Biochemist: The target is an actinobacterial-type integration host factor from an unclassified Rhodococcus, possibly just one domain of it: MADVPALTSEERAEAWAKAAAIRKARRDILLAVQTGQLTVSDVLEHAETNAIVSKTWVSALMKALPGADAVWASQILKELSIADNQRIGGLSAKQRQDLLGITTRRWDRGG

The starting antibody Fv has heavy (HC) and light (LC) variable domains, each numbered sequentially: VH: QVQLVQSGAEVKKPGASVKVSCKASGYTFDDDQISWVRQAPGQGLEWMGVIFTFVLIFYAQKLQGRVTMTTDTSTSTAYMELRSLRSDDTAVYYCARLFDGIMAVWGQGTTVTVSS VL: DIQMTQSPSSLSASVGDRVTITCRASEDIDDFLSWYQQKPGKAPKLLIYAADDLETGVPSRFSGSGSGTDFTLTISSLQPEDFATYYCQQDLNGITFGQGTKLEIK

Modelled complex:
Amino acid sequence: MADVPALTSEERAEAWAKAAAIRKARRDILLAVQTGQLTVSDVLEHAETNAIVSKTWVSALMKALPGADAVWASQILKELSIADNQRIGGLSAKQRQDLLGITTRRWDRGG
Amino acid sequence: QVQLVQSGAEVKKPGASVKVSCKASGYTFDDDQISWVRQAPGQGLEWMGVIFTFVLIFYAQKLQGRVTMTTDTSTSTAYMELRSLRSDDTAVYYCARLFDGIMAVWGQGTTVTVSS
Amino acid sequence: DIQMTQSPSSLSASVGDRVTITCRASEDIDDFLSWYQQKPGKAPKLLIYAADDLETGVPSRFSGSGSGTDFTLTISSLQPEDFATYYCQQDLNGITFGQGTKLEIK
Repeated sequence: MADVPALTSEERAEAWAKAAAIRKARRDILLAVQTGQLTVSDVLEHAETNAIVSKTWVSALMKALPGADAVWASQILKELSIADNQRIGGLSAKQRQDLLGITTRRWDRGG
Repeated sequence: QVQLVQSGAEVKKPGASVKVSCKASGYTFDDDQISWVRQAPGQGLEWMGVIFTFVLIFYAQKLQGRVTMTTDTSTSTAYMELRSLRSDDTAVYYCARLFDGIMAVWGQGTTVTVSS
Repeated sequence: DIQMTQSPSSLSASVGDRVTITCRASEDIDDFLSWYQQKPGKAPKLLIYAADDLETGVPSRFSGSGSGTDFTLTISSLQPEDFATYYCQQDLNGITFGQGTKLEIK
């Protein structure tokens, strides 16, 4: 297995700053979910064109929902056969439909 | 149900190398980030670096040139190799899954003892 | 590198006490700050991320505050299971831990 070439100090700092900006952008999206500004349906739609959203773990989205707790989120993901590190963009059509059904029941008049 | 299970304790002589494994269960590696952290006896936590599966590697500057981190996605296993060992490399070595700068899932730790 | 300095290095407290631990960054790290708890022989456990966000399953007696360079972890009413070593960690540029604060039972 070949090693990845070492980055210079400047290249490392630039790459880390870019990664930090992406982390903050993802956190802002999840906060918008937590405050009710974005629905699960909105997030799934954004994932079609936004790589930050697409690469976000479904588990992180579930934990961000208002009133959600980790036990509930974990149980739901297990029931829907969604892995803990499943990316939003990688959900099957059935998984998307099932997830929307469960989250609509909890957030049925979001907006 | 996500777990990281590390290889067993190692005893090494100065100048040797050590390779610690970290196997994920409860999910399959894809583009996951695995971070490595060590802790000398009675000391604090020291970040060693992180590997993004086949994309980017960041090593702590003081370890540059002595450390190699790799992954094998077919076995969902990450590896950390530390070369040219010195007695002050004696520590417990942890792997952790890094998500957005956060390490919520840690391996159990691997004790590496370097003695003459 | 961004250096993280914790204060105090150790402290003794009684069950029921309010405990405050501080962490100072050598440069502005916005809110890219996490707190970990570690008991002897165990891996660290995440408590707080993004300076003030409580990790799921962590008791509400734990809270975080601060931004920029000065951060605080508070335990509002100390419980027997809270005796441990606490670490702050920045993730704005690389990852750096504070040196730790050992909280001992008085």

Structural biologist: All structures and binding effects discussed here are computational predictions, not laboratory measurements.

Biochemist: Is LC p.Phe32Met predicted to hold the target more firmly than the starting design does?

Structural biologist: No, less firmly. LC Phe32, in CDR-L1, packs against the target's helical Ala20 and Lys24. With methionine, no reliable binding arrangement emerges. A flat, rigid ring probably covers that surface better than a flexible chain.

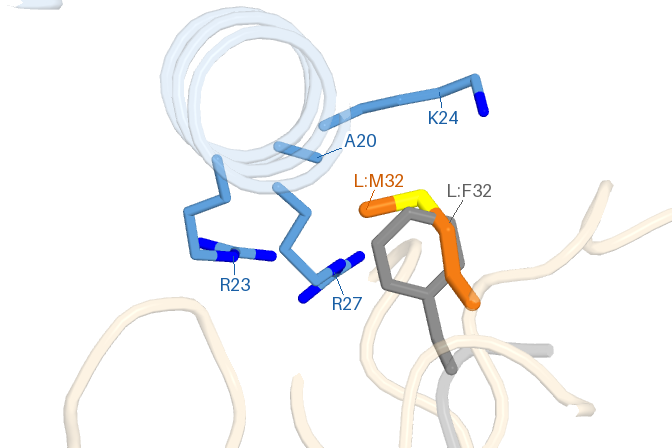
LC p.Phe32Met near target Ala20, Arg23, Lys24 and Arg27, with the old side chain gray, the new one orange and target residues blue. Here and below, any dashes link polar atoms that lie close in one sampled model; the text follows the consensus of the predictions, so the two can differ.

Biochemist: Does HC p.Asp100Gly do anything to predicted binding?

Structural biologist: Yes, it weakens it. This CDR-H3 aspartate rests against target Arg23 and forms a salt bridge with Arg26. The glycine mutant cannot be placed with confidence. It removes a negative charge facing a basic helix and may also loosen the loop.

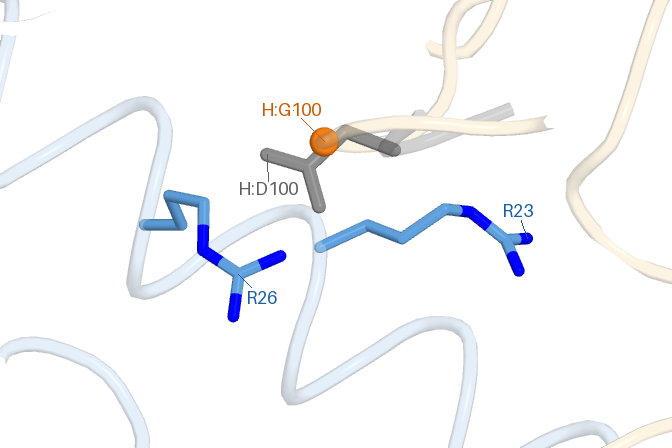
HC p.Asp100Gly beside target Arg23 and Arg26.

Biochemist: Could HC p.Ile57Phe weaken the interaction?

Structural biologist: Unlikely; it should stay similar. Either side chain at this CDR-H2 position touches Val4, near the target's N-terminus, so the extra bulk seems to add little. Elsewhere, LC Asp31 gains a salt bridge to target Lys24, without evident benefit.

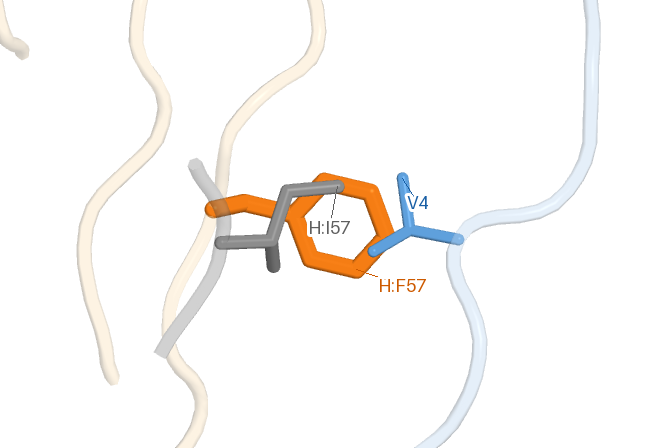
HC p.Ile57Phe beside target Val4.

Biochemist: Characterise the predicted outcome of LC p.Gly94His.

Structural biologist: Essentially unchanged binding. The CDR-L3 glycine only grazes target Trp16, whereas histidine packs against it, and the bridge from LC Asp31 to target Lys24 appears again. A small, polar ring may gain too little here to repay shedding its water. The starting design remains the current lead.

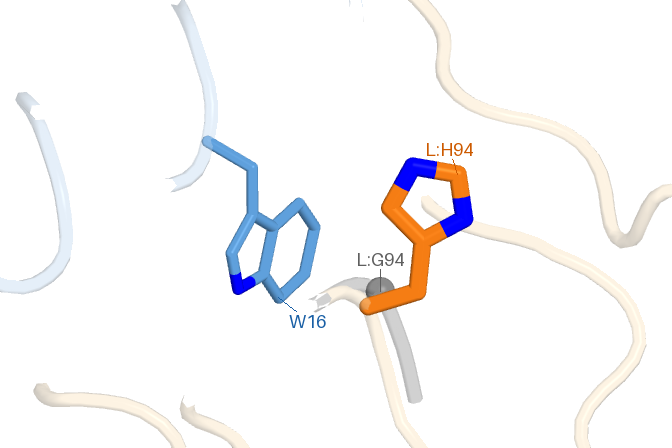
LC p.Gly94His beside target Trp16.

Biochemist: Does LC p.Thr56His improve recognition of the target?

Structural biologist: No, predicted recognition worsens. LC Thr56, in CDR-L2, sits against the target's helical Ala70, and the mutant's placement is uncertain. Histidine may be too bulky there, though that modest contact hardly explains the loss.

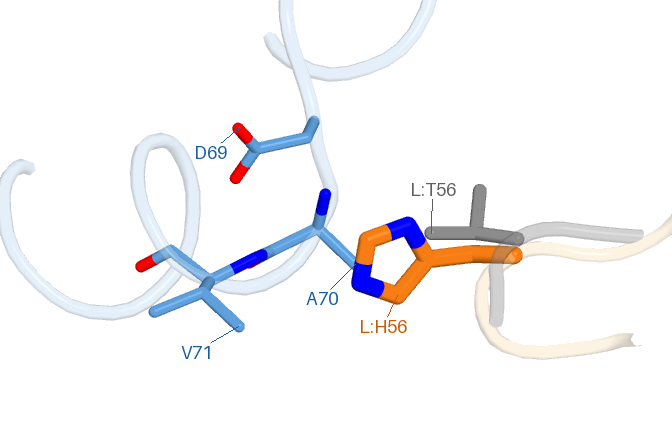
LC p.Thr56His, laid onto the earlier design's pose, near target Asp69, Ala70 and Val71.

Biochemist: Should LC p.Gly94Tyr be considered a gain-of-binding mutant?

Structural biologist: Yes, it is predicted to gain binding, and it becomes the current lead. Tyrosine packs on target Trp16, which glycine scarcely reaches. Histidine reaches it too, so I infer that the larger, more hydrophobic ring matters. LC Asp91 also gains a salt bridge to target Arg27, which may contribute. The bridge from LC Asp31 to target Lys24 returns, but neutral mutants share that.

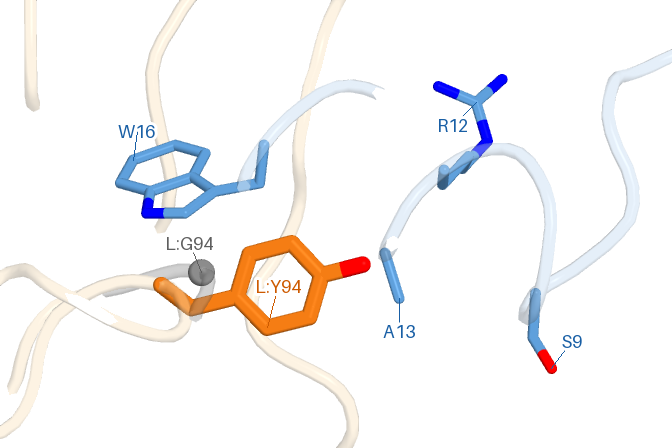
LC p.Gly94Tyr among target Ser9, Arg12, Ala13 and Trp16.

Biochemist: I'm curious whether HC p.Phe58Leu leaves the target bound more firmly than the current lead does.

Structural biologist: No, less firmly in the prediction. This CDR-H2 phenylalanine spans target Arg12, Ala15 and Trp16, about one helical turn. Leucine keeps the arginine and tryptophan but loses Ala15, suggesting that hydrophobicity alone cannot replace the ring's reach and flat face.

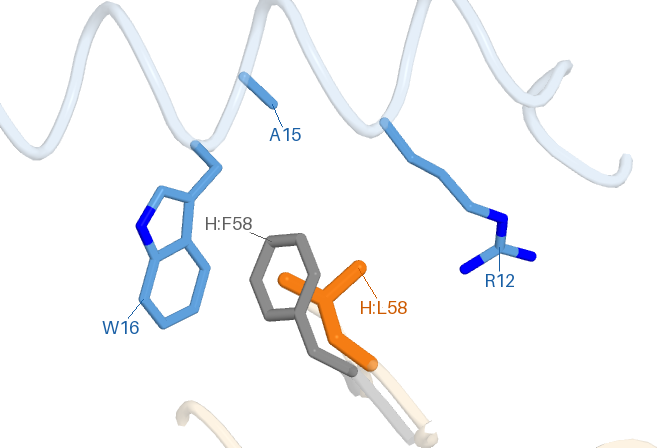
HC p.Phe58Leu against target Arg12, Ala15 and Trp16.

Biochemist: Does LC p.Ile95Pro affect binding at all?

Structural biologist: Yes, it is predicted to weaken it greatly. LC Ile95 is another CDR-L3 residue packed on target Trp16, and proline yields no dependable model of the complex. Besides removing a branched hydrophobic side chain, it restricts the backbone and could distort the loop that also carries LC Tyr94.

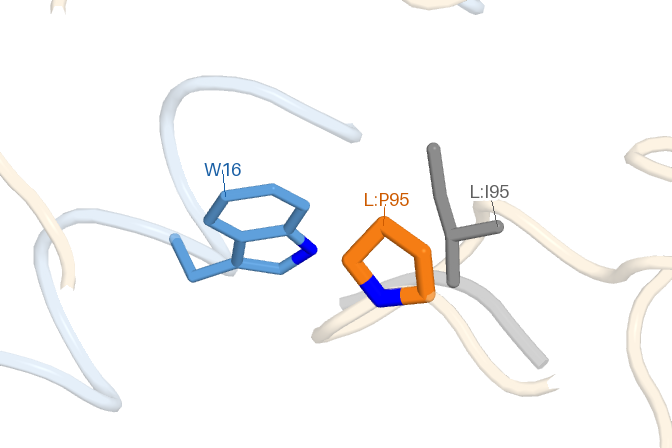
LC p.Ile95Pro beside target Trp16.

Biochemist: Could LC p.Phe32Asp weaken the interaction?

Structural biologist: Yes, it likely weakens it severely. In the current lead, this ring lies against target Ala20, Lys24 and Arg27; with aspartate, the docking is unresolved. An acid might seem suited to those basic neighbours, but lysine and arginine also have long nonpolar stems. Together with the methionine result, this suggests the site favors an aromatic face.

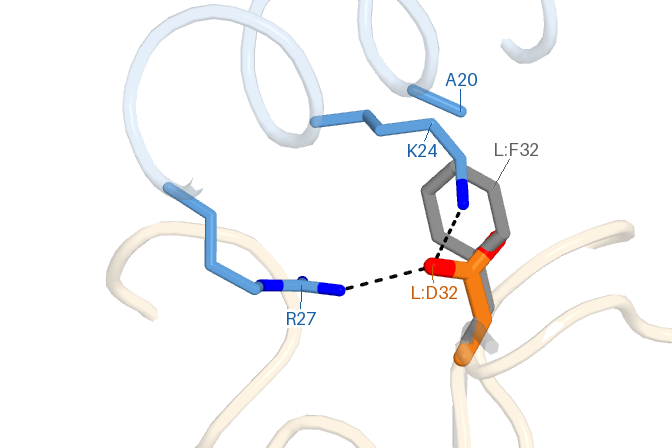
LC p.Phe32Asp near target Ala20, Lys24 and Arg27.

Biochemist: How would you characterise the computed outcome of LC p.Asp91Gln?

Structural biologist: Impaired binding. This CDR-L3 aspartate forms salt bridges with target Arg23 and Arg27, plus backbone hydrogen bonds involving Trp16 and Arg23. The mutant has no trustworthy pose. Glutamine can still hydrogen-bond, but it is longer and neutral, so the missing charge is the likeliest cause.

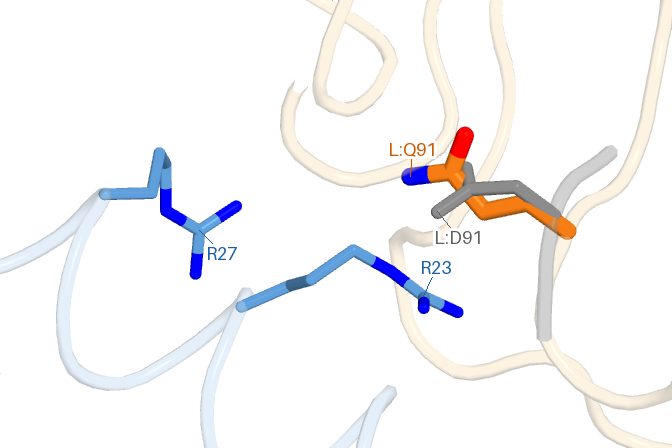
LC p.Asp91Gln near target Arg23 and Arg27.

Biochemist: Does LC p.Leu92Gly confer better recognition?

Structural biologist: No, recognition is expected to worsen. LC Leu92 makes a backbone hydrogen bond to target Trp16, while glycine only brushes that residue. Glycine has the same backbone groups, so the leucine side chain may help by holding CDR-L3 in shape.

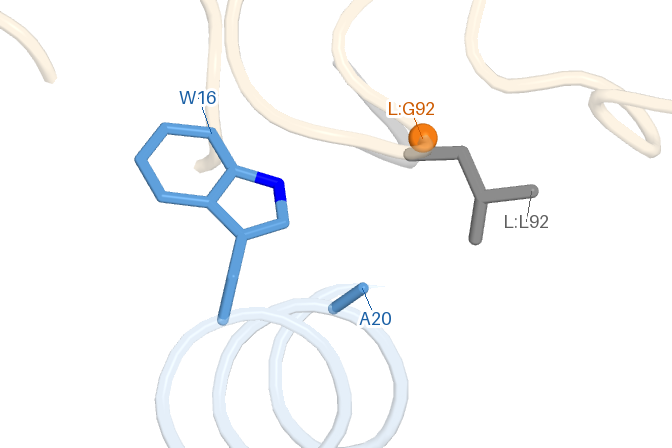
LC p.Leu92Gly near target Trp16 and Ala20.

Biochemist: Would HC p.Tyr27His count as a gain-of-binding swap?

Structural biologist: No, it is predicted to be neutral. Both rings at this CDR-H1 position pack on Asn85, in a target loop. That polar neighbour apparently needs neither tyrosine's size nor its hydroxyl.

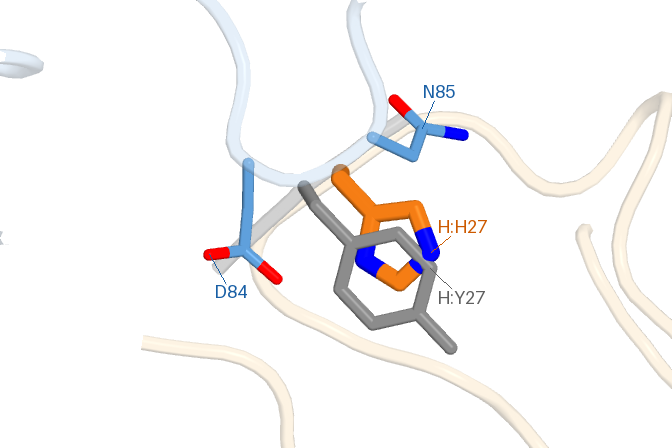
HC p.Tyr27His near target Asp84 and Asn85.

Biochemist: What about HC p.Leu98Phe: is the target held more firmly than by the current lead?

Structural biologist: Yes, more firmly by prediction, so this swap is kept alongside LC Tyr94. The CDR-H3 leucine makes no consistent target contact, but phenylalanine reaches Trp16, plausibly completing an aromatic enclosure around it. HC Phe54 also picks up target Met1. LC Asp91 loses its bridge to target Arg27, so that pairing seems dispensable.

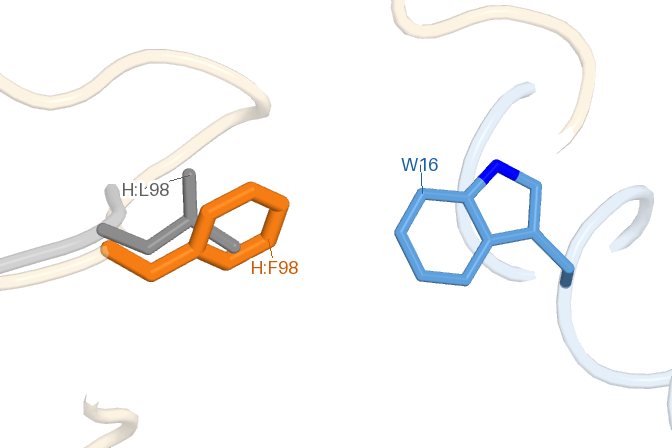
HC p.Leu98Phe beside target Trp16.

Biochemist: Does HC p.Phe99His do anything to binding?

Structural biologist: Yes, it strengthens predicted binding and joins the current lead. This CDR-H3 phenylalanine packs on target Trp57 and Ala60; histidine retains only Trp57. The contact between HC Phe54 and target Met1 disappears too. A smaller, more polar ring might suit this spot, but the contacts don't explain the gain.

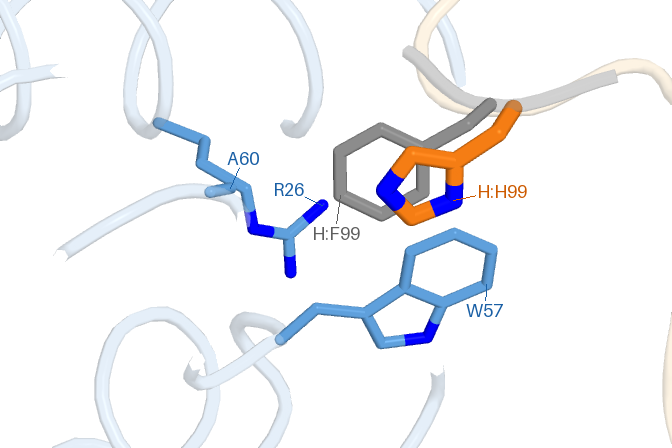
HC p.Phe99His near target Arg26, Trp57 and Ala60.

Biochemist: Could HC p.Asp100Glu weaken the interaction?

Structural biologist: Unlikely; it should stay similar. Glutamate preserves the contact with target Arg23 and the salt bridge to Arg26, and adds packing on Arg26. Given the loss with glycine, charge appears to matter more than length. The current lead keeps aspartate.

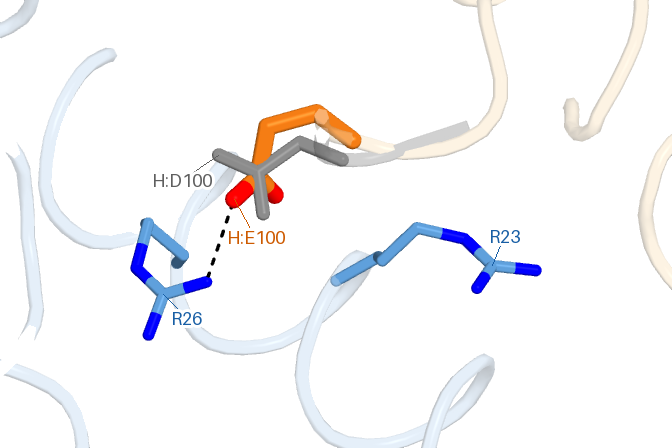
HC p.Asp100Glu beside target Arg23 and Arg26.

Biochemist: Characterise the modelled outcome of LC p.Asn93Lys.

Structural biologist: Binding is about the same. Both residues at this CDR-L3 position merely skim target Trp16, which may be why a positive charge is tolerated. Elsewhere, framework HC Trp47 gains contact with target Trp16 and HC Leu56 loses target Ala15. The swap is not kept.

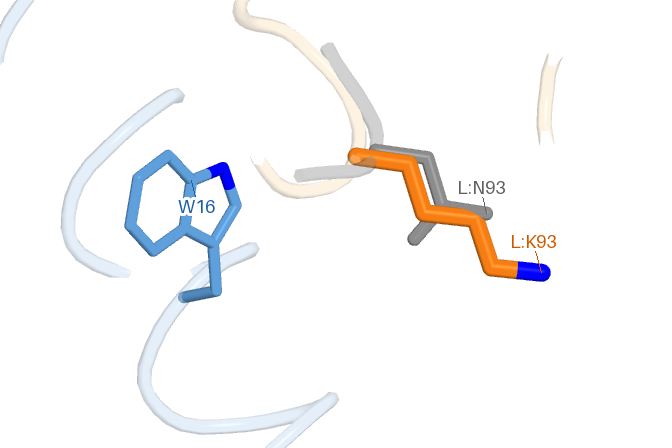
LC p.Asn93Lys near target Trp16.

Biochemist: Does HC p.Ile57Thr improve recognition?

Structural biologist: No; predicted recognition is unaffected, and isoleucine stays. In the current lead it makes only glancing contact with target Arg12, whereas threonine forms a backbone hydrogen bond to it. Neighbouring HC Leu56 trades target Ala15 for Leu7. With phenylalanine also neutral earlier, this looks like a permissive edge position.

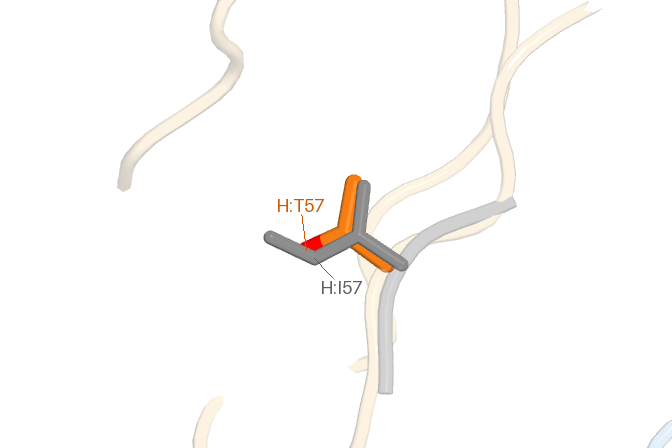
HC p.Ile57Thr, with no target residue close enough to be drawn.

Biochemist: Should LC p.Tyr94Asp be considered a gain-of-binding mutant?

Structural biologist: No, it is predicted to lose binding. Aspartate gives up tyrosine's packing on target Trp16 for a salt bridge to Arg12. HC Tyr59 gains a backbone hydrogen bond to that arginine and HC Trp47 meets the tryptophan, but HC Phe52 loses target Trp16 and HC Leu56 loses target Ala15. The new polar contacts apparently cannot repay the lost packing, consistent with tyrosine's advantage over glycine and histidine.

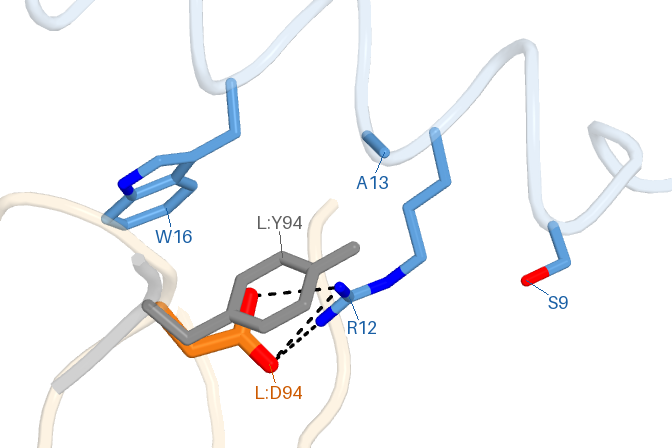
LC p.Tyr94Asp among target Ser9, Arg12, Ala13 and Trp16.

Biochemist: Which design comes out best overall?

Structural biologist: The one carrying LC p.Gly94Tyr and HC p.Leu98Phe/p.Phe99His. It is predicted to bind far better than the starting design, with a confidently modelled interface. Its sequence is: VH: QVQLVQSGAEVKKPGASVKVSCKASGYTFDDDQISWVRQAPGQGLEWMGVIFTFVLIFYAQKLQGRVTMTTDTSTSTAYMELRSLRSDDTAVYYCARFHDGIMAVWGQGTTVTVSS VL: DIQMTQSPSSLSASVGDRVTITCRASEDIDDFLSWYQQKPGKAPKLLIYAADDLETGVPSRFSGSGSGTDFTLTISSLQPEDFATYYCQQDLNYITFGQGTKLEIK

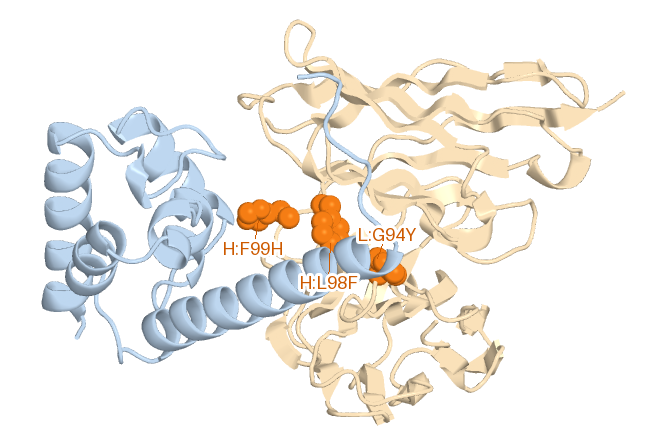
The whole final complex, with the target pale blue, the binder pale orange and side chains that differ from the start as orange spheres.

Biochemist: So what does this target want from a binder?

Structural biologist: The predictions favor, above all, a hydrophobic enclosure for target Trp16. HC Val50, Phe52, Phe58 and Phe98 pack on it, along with LC Tyr94 and Ile95. Large aromatic rings do best among the residues tried at HC 58, HC 98 and LC 94.

Further along that helix, target Arg23, Lys24, Arg26 and Arg27 call for acids. LC Asp91 and either aspartate or glutamate at HC 100 look important, while LC Asp30 and Asp31 add salt bridges untested by swaps. Amid those charges, LC 32 favors phenylalanine over target Ala20.

Beyond that helix, histidine at HC 99 is preferred to phenylalanine against target Trp57, and threonine at LC 56 to histidine against target Ala70. HC Arg97 and Asp31 pair with target Asp84 and Arg87, respectively, though neither is varied. HC 27, HC 57 and LC 93 tolerate the swaps tried.

The predictions argue against neutralising the key acids, putting glycine at LC 92 or proline at LC 95, and replacing a well-packed aromatic ring with an acid simply because a target arginine or lysine is nearby.